Side-chain changes in a minibinder against a Lysobacter transglycosylase

Target, a transglycosylase SLT domain-containing protein from Lysobacter capsici (possibly one domain of it): MKAPDQAIVAQCFKESAFDECAGKGKHSAKGLMQVQPNAIKQVYAVRLKAKLGKTPSDIQKAAAFKEAKAAYDNDELYKGATNIQIGTEYLQYWLDKSNGDIAKAYAGYRGPEEPTYYNKIKITADKMDADPNSIKPLLEMKDLK

Starting binder, 63 residues: MSKEEVKFLIRVLRTVADLLSLGVVSTAKSLFEALRKEFPEYVKDSELAKSLEKIIESFEKRR

This is the structural model for those sequences.
């Protein structure tokens, strides 16, 4: 994972309050990192491209999307480790697409509807880095503007 | 401790376990120690916390 480790923790707290079952029965975003269907499809396509060493054909990409949808429908994203792996790979996809611009990557991950998303994660992660044995920055994130 | 606080603590410990299973040991340890500092009596008595502590120590001894 190339994203800062504390940012991943802050992101999990912001998305789900560490509830691995977040979103179940309520909306399409699932689990610790609130992974949506398009996110897991993109991750499976990226994994396929890496495995092949080249751009997949349309038929190969469609098969990867079908496999991702099956994992999504089978609730694999409510398994905490699976969710973190997929979510961090999706963030990495955005980091690569954004040429390493972390702010743009988080904007891609969350979308335009939450413009403070990256700022809240960054402030929280910076506080956790400054005091690595404190949970207080996570608990205080709700008070950020 | 309130019912909501216990639920939160269990969720954090599960997330520590998930991070360890992914090999993200320094982050898992940081989160575990943050939890221990804030809720020491719960972490002391939790069988899950005891198990995770041993796993973290195991990774650190191999380094």
């Amino acid at each position: 994972m190339k994203a800062p480790d504390q940012a991943i923790v802050a992101q999990c707290f912001k998305e789900s309050a560490f509830d691995e079952c977040a979103g179940k029965g309520k909306h399409s975003a699932k689990g610790l990192m609130q992974v949506q269907p398009n996110a897991i499809k993109q991750v499976y396509a990226v994994r396929l491209k890496a495995k092949l060493g080249k751009t997949p054909s349309d038929i190969q990409k469609a098969a990867a999307f079908k496999e991702a949808k099956a994992a999504y429908d089978n609730d694999e994203l409510y398994k905490g480790a699976t969710n973190i792996q997929i979510g961090t790979e999706y963030l990495q996809y955005w980091l690569d697409k954004s040429n390493g611009d972390i702010a743009k990557a988080y904007a891609g991950y969350r979308g335009p509807e939450e413009p403070t998303y990256y700022n809240k994660i960054k402030i929280t992660a910076d506080k956790m880095d400054a005091d690595p044995n404190s949970i207080k920055p996570l608990l205080e994130m709700k008070d950020l503007k | 401790m309130s019912k909501e606080e216990v639920k939160f603590l269990i969720r954090v410990l599960r997330t520590v376990a998930d991070l360890l299973s992914l090999g993200v040991v320094s982050t898992a340890k940081s989160l575990f120690e943050a939890l221990r500092k804030e809720f020491p009596e719960y972490v002391k008595d939790s069988e899950l916390a005891k198990s995770l502590e041993k796993i973290i120590e195991s990774f650190e001894k191999r380094r």

The binder met the target with two helices. The first lay against the target's Phe18, Asp19 and Glu20 loop and its helical Gly80, Ala81 and Ile84. The second ran from the target's Asp5 and Val9 to the stretch from Pro132 to Ile135. All structures and outcomes here were computed, and none was measured.

Per the model, Ser21→Ile + Glu38→Leu probably left recognition of the target intact. In the first helix, Ile21 settled against the target's Ala81, which serine had only grazed. In the second, Leu38 gave up most of glutamate's contact with the target's Ile135. Gain and loss may have cancelled, and neither change was kept.

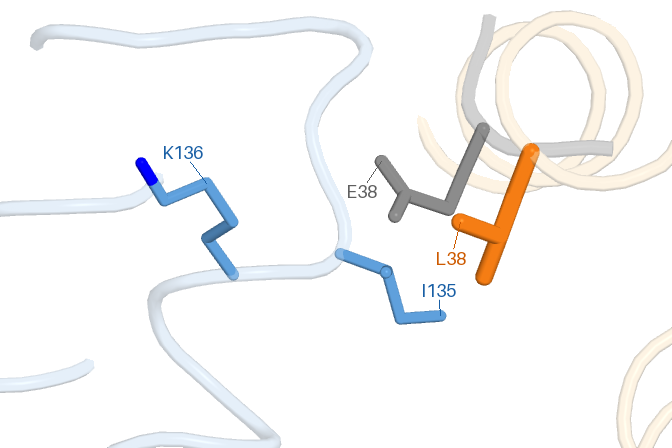
Glu38→Leu near the target's Ile135 and Lys136, with the old side chain gray, the new one orange and target residues blue. Only one of the repeated predictions is pictured each time, with dashes for its possible hydrogen bonds; the text follows the consensus of the predictions, so the two can differ.

Adding Leu22→Val + Lys37→Glu was expected to make binding weaker. At the far end of the first helix, the shorter valine kept the target's Ala81 but traded Ile84 for Gln85, perhaps losing useful hydrophobic packing. Glu37 in the second helix touched the target's Asn133 as lysine had, but reversed the charge. Either could have been responsible.

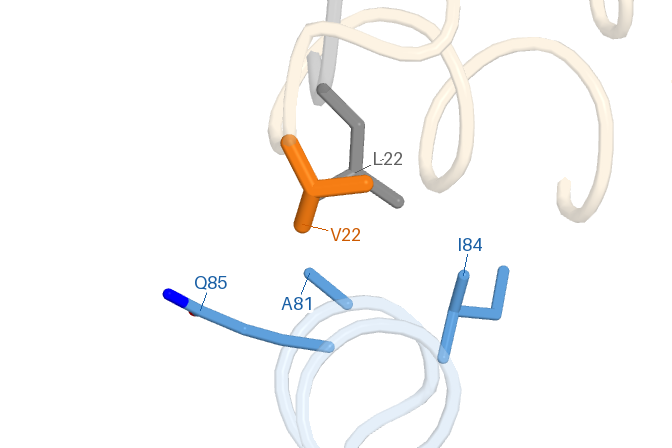
Leu22→Val with the target's Ala81, Ile84 and Gln85.

With Thr15→Trp introduced, the prediction was much looser binding. Threonine had rested on the target's Phe18 from the middle of the first helix, and with tryptophan no reliable bound arrangement emerged. The large indole probably had no room there.

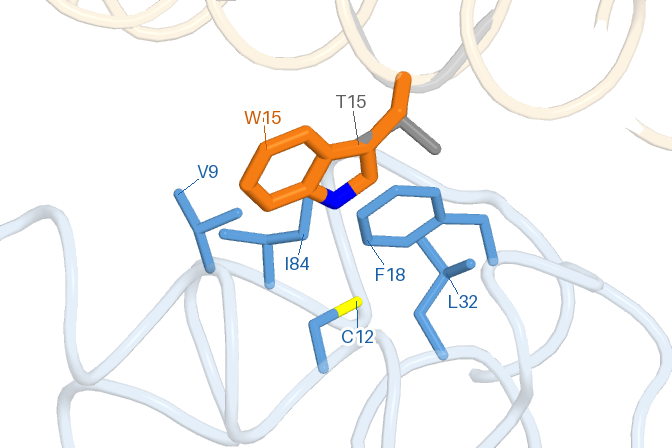
Thr15→Trp with the target's Val9, Cys12, Phe18, Leu32 and Ile84.

Applied to the starting binder, Glu33→Leu + Glu38→Val disfavored binding in the model. Both sat in the second helix, where Leu33 made fuller contact with the target's Asn133 and Val38 stayed on its Ile135. Elsewhere, the binder's Phe8 left the target's Leu139, and its Ser30 lost a hydrogen bond to the target's Gln6. Both losses had also occurred in the neutral first candidate, so the contacts offered no clear explanation.

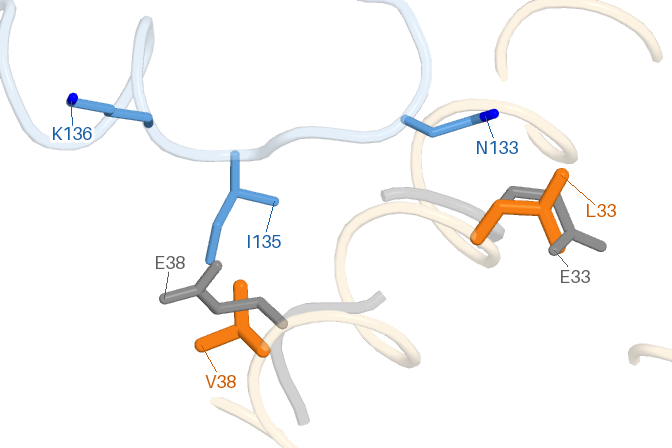
Glu38→Val and Glu33→Leu with the target's Asn133, Ile135 and Lys136.

The model suggested that Ala34→Gln left affinity far lower than before. This second-helix alanine had nestled against the target's Asn133, Ser134 and Ile135, and glutamine lost Asn133. A long polar side chain likely fitted poorly where the helix came so close.

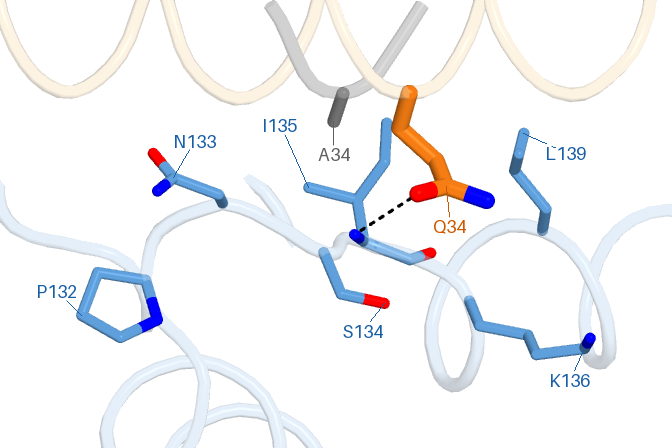
Ala34→Gln with the target's Pro132 through Lys136 and Leu139.

For Asp18→Phe + Ala34→Ser, the computed call was worse. In the first helix, phenylalanine removed a negative charge near the target's Glu20 and touched its Glu20, Leu32, Gly80 and Ala81, but aspartate's hydrogen bond to the Ala81 backbone disappeared. Ser34 kept alanine's contacts. The ring's bulk was a plausible cause, though it was not tested alone.

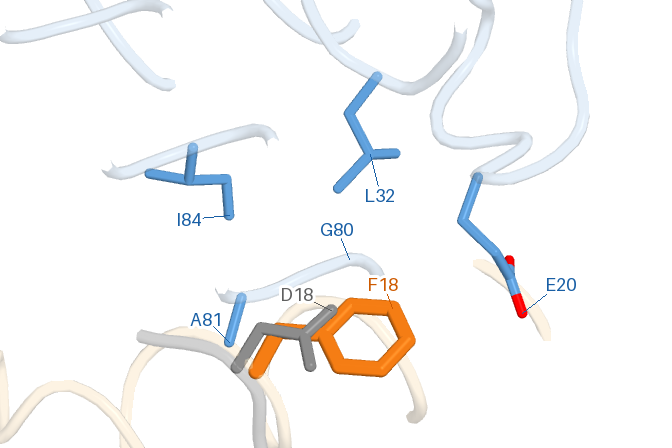
Asp18→Phe with the target's Glu20, Leu32, Gly80, Ala81 and Ile84.

Per the model, Ser21→Glu + Lys37→Tyr probably enhanced recognition. Glu21 lay against the target's Ala81 more fully than serine had, while Tyr37 replaced lysine on the target's Asn133, perhaps offering its amide a flat surface. The binder's Glu38 also reached the target's Lys136. The credit could not be divided, and the pair was carried forward as the best design so far.

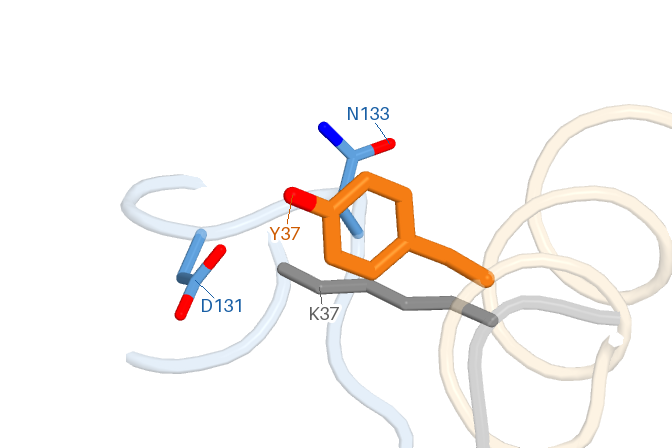
Lys37→Tyr with the target's Asp131 and Asn133.

Adding Val12→Ala was predicted to make binding tighter. Valine in the first helix had touched the target's Phe18 and Ile135. Alanine kept only Phe18, while the binder's Phe39, just past the second helix, picked up Ile135. The smaller residue may have let the surfaces settle together, and alanine also suits a helix better than valine does. This change was kept.

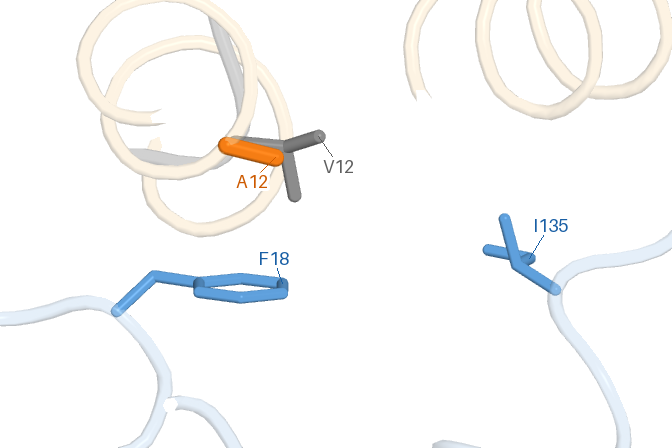
Val12→Ala with the target's Phe18 and Ile135.

When Arg14→Lys + Glu38→Phe went in, the model showed much looser binding. Lys14 in the first helix preserved arginine's salt bridge to the target's Glu20, but the whole binder shifted. Position 38 left the target's Ile135 for Gln6, Met128 and Asp129, with a backbone hydrogen bond to Asn133. The binder's Thr15 came off the target's Phe18, and its Asp18 lost the hydrogen bond to Ala81. The new ring may have favored a placement that unseated the first helix.

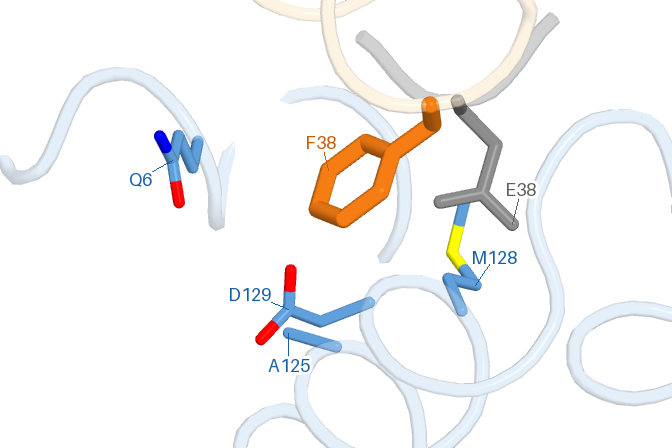
Glu38→Phe with the target's Gln6, Ala125, Met128 and Asp129, the old binder laid onto the new pose.

Applied to the best design so far, Phe8→Tyr + Asp18→Leu strongly disfavored predicted binding. Early in the first helix, Tyr8 retained the target's Phe13, Phe18 and Ile135 but brought a hydroxyl into that hydrophobic patch. Leu18 touched only the target's Gly80, losing both packing and the hydrogen bond at Ala81. Like phenylalanine, it may have been too bulky here.

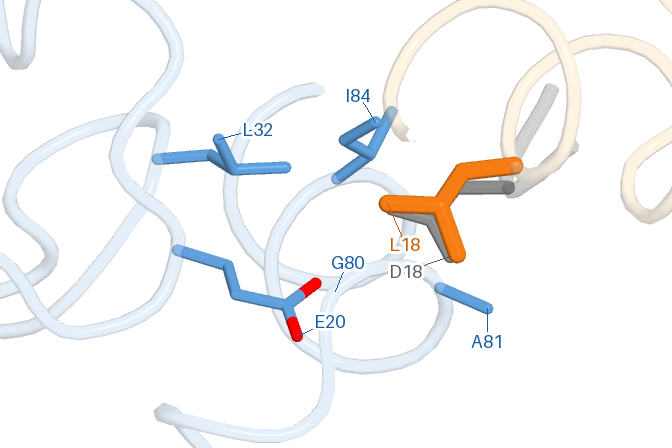
Asp18→Leu with the target's Glu20, Leu32, Gly80, Ala81 and Ile84.

The model suggested that Ala12→Ile + Leu22→Phe lowered affinity. Ile12 still touched the target's Phe18, but the binder's Phe8 lost both that residue and Ile135. Phe22 kept the target's Ile84 and Gln85 and exchanged Ala81 for Thr88. The added bulk may have displaced the first helix, consistent with the earlier gain from shrinking position 12.

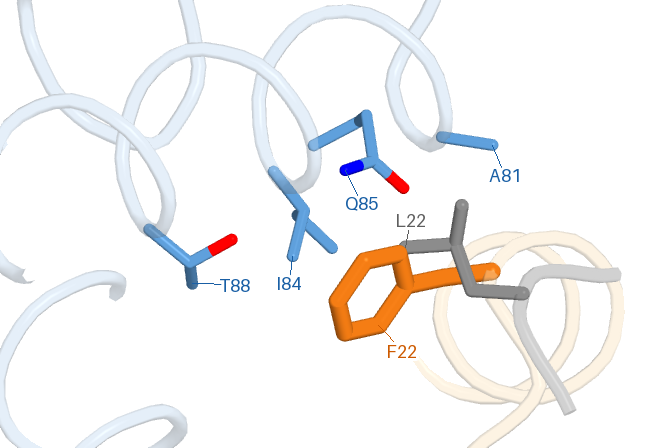
Leu22→Phe with the target's Ala81, Ile84, Gln85 and Thr88.

Phe8→Tyr + Leu22→Ala drew a predicted call of worse. Tyr8 kept phenylalanine's partners and added the target's Leu139. Ala22 still met the target's Ala81, Ile84 and Gln85, though with much less side chain to bury, and the binder's Asp18 came away from Ala81. Thinner packing or the new hydroxyl could have accounted for the decline.

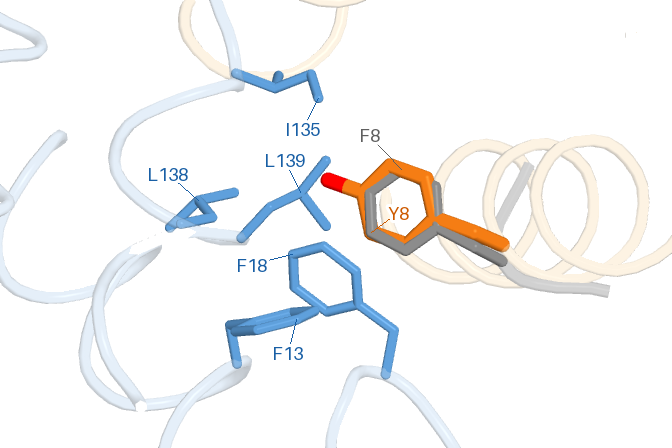
Phe8→Tyr with the target's Phe13, Phe18, Ile135, Leu138 and Leu139.

Per the model, Phe8→Leu + Leu31→Tyr probably impaired recognition severely. Leu8 held on to the target's Phe13 but lost Phe18 and Ile135, suggesting that it could not span the patch as the ring had. In the second helix, Tyr31 extended leucine's contact with the target's Val9 to Phe18 and Leu138, while the binder's Ser26 lost its hydrogen bond to the target's Asp5.

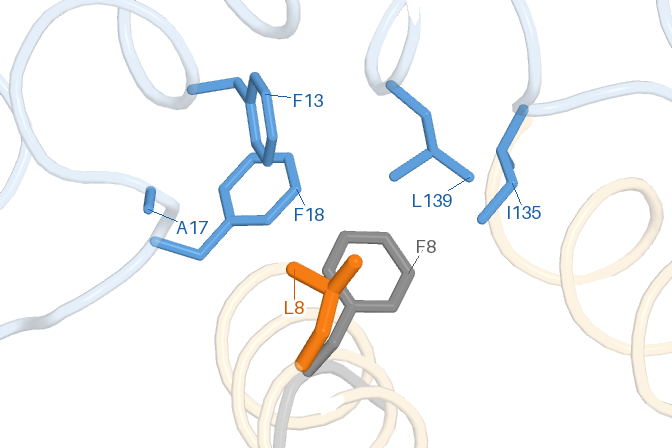
Phe8→Leu with the target's Phe13, Ala17, Phe18, Ile135 and Leu139.

Adding Ser26→Asn + Ala34→Ser was expected to make little difference to binding. At the start of the second helix, Asn26 lost serine's hydrogen bond to the target's Asp5 and found no lasting partner, so that bond seemed dispensable. Ser34, like alanine in this design, only brushed the target's Pro132 through Ile135. Neither change was kept.

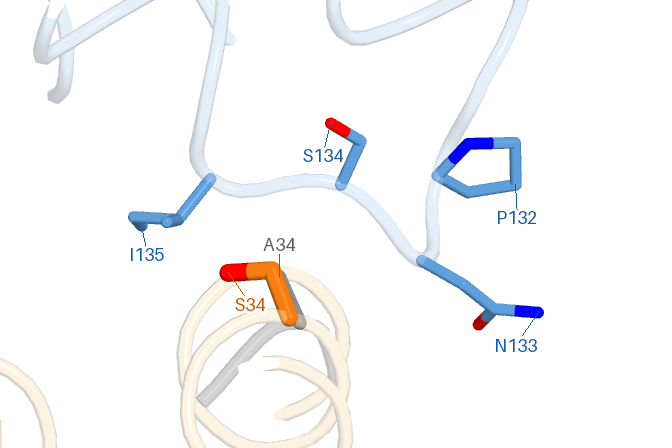
Ala34→Ser with the target's Pro132, Asn133, Ser134 and Ile135.

With Asp18→Ala + Val24→Tyr introduced, the model gave tighter binding. Ala18 gave up the backbone hydrogen bond but stayed on the target's Gly80 and Ala81, shedding the charge near Glu20 without adding bulk. In the loop between the helices, Tyr24 reached the target's Ile8, where valine had had no stable contact. The binder's Leu19 also gained the target's Ile84. Less repulsion and more packing may both have helped, and the pair was carried forward.

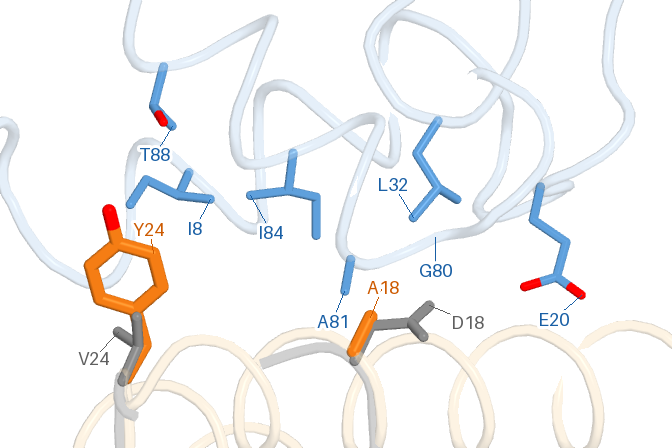
Asp18→Ala and Val24→Tyr with the target's Ile8, Glu20, Leu32, Gly80, Ala81, Ile84 and Thr88.

Applied to this updated design, Phe8→Leu + Leu31→Tyr again disfavored binding in the model, though less sharply. Leu8 only skimmed the hydrophobic patch that phenylalanine had covered. Tyr31 kept the target's Val9 and Phe18 and added Met128 and Leu138, and the binder's Ser26 again lost Asp5. Tyrosine's wider reach apparently did not make up for the missing ring, or was itself a burden.

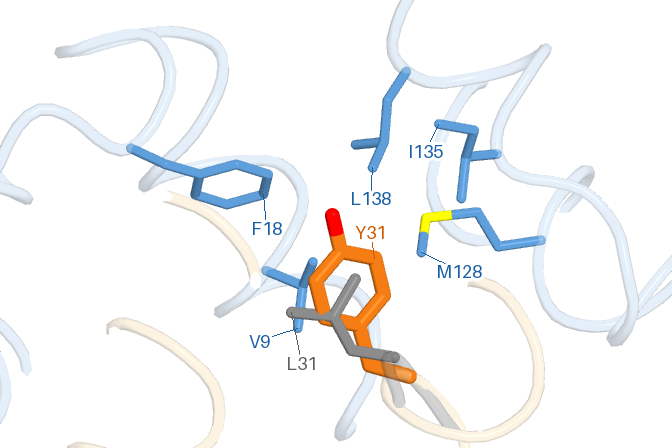
Leu31→Tyr with the target's Val9, Phe18, Met128, Ile135 and Leu138.

The best design overall carried Val12→Ala + Asp18→Ala + Ser21→Glu + Val24→Tyr + Lys37→Tyr. It was predicted to bind far better than the start, with a confidently modelled interface.

Final binder: MSKEEVKFLIRALRTVAALLELGYVSTAKSLFEALRYEFPEYVKDSELAKSLEKIIESFEKRR

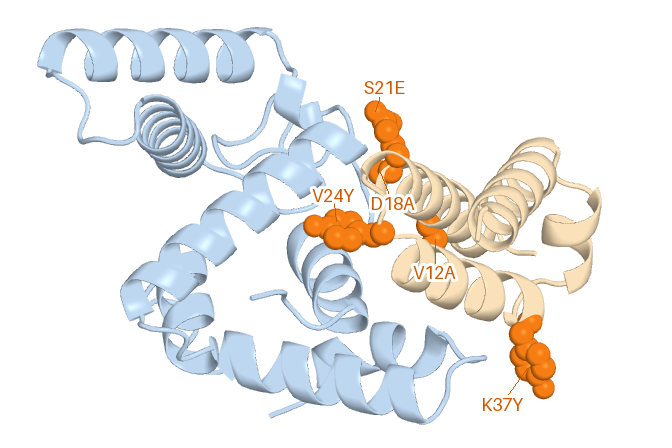
The final complex, with the target pale blue, the binder pale orange and side chains that differ from the start as orange spheres.

The predictions favored a binder gathered around the target's Phe18, which was contacted by binder Phe8, Arg11, Ala12, Thr15 and Leu31. Position 8 did best as phenylalanine and position 22 as leucine against the target's Ala81, Ile84 and Gln85, although alternatives were only tried in pairs. Arg11 and Arg14 supplied positive charge for the target's Asp19 and Glu20, and Thr27 hydrogen-bonded to its Asp5. At the edges, the favored designs placed Glu21 on the target's Ala81, Tyr24 on Ile8 and Tyr37 on Asn133, and retained Glu38 on Ile135.

Where the helices lay close, the predictions favored small side chains: alanine at 12 and 18, threonine at 15, and alanine or perhaps serine at 34. They argued most directly against tryptophan at 15 and glutamine at 34, and more tentatively against bulk at 12 and 18 or a ring at 31 or 38.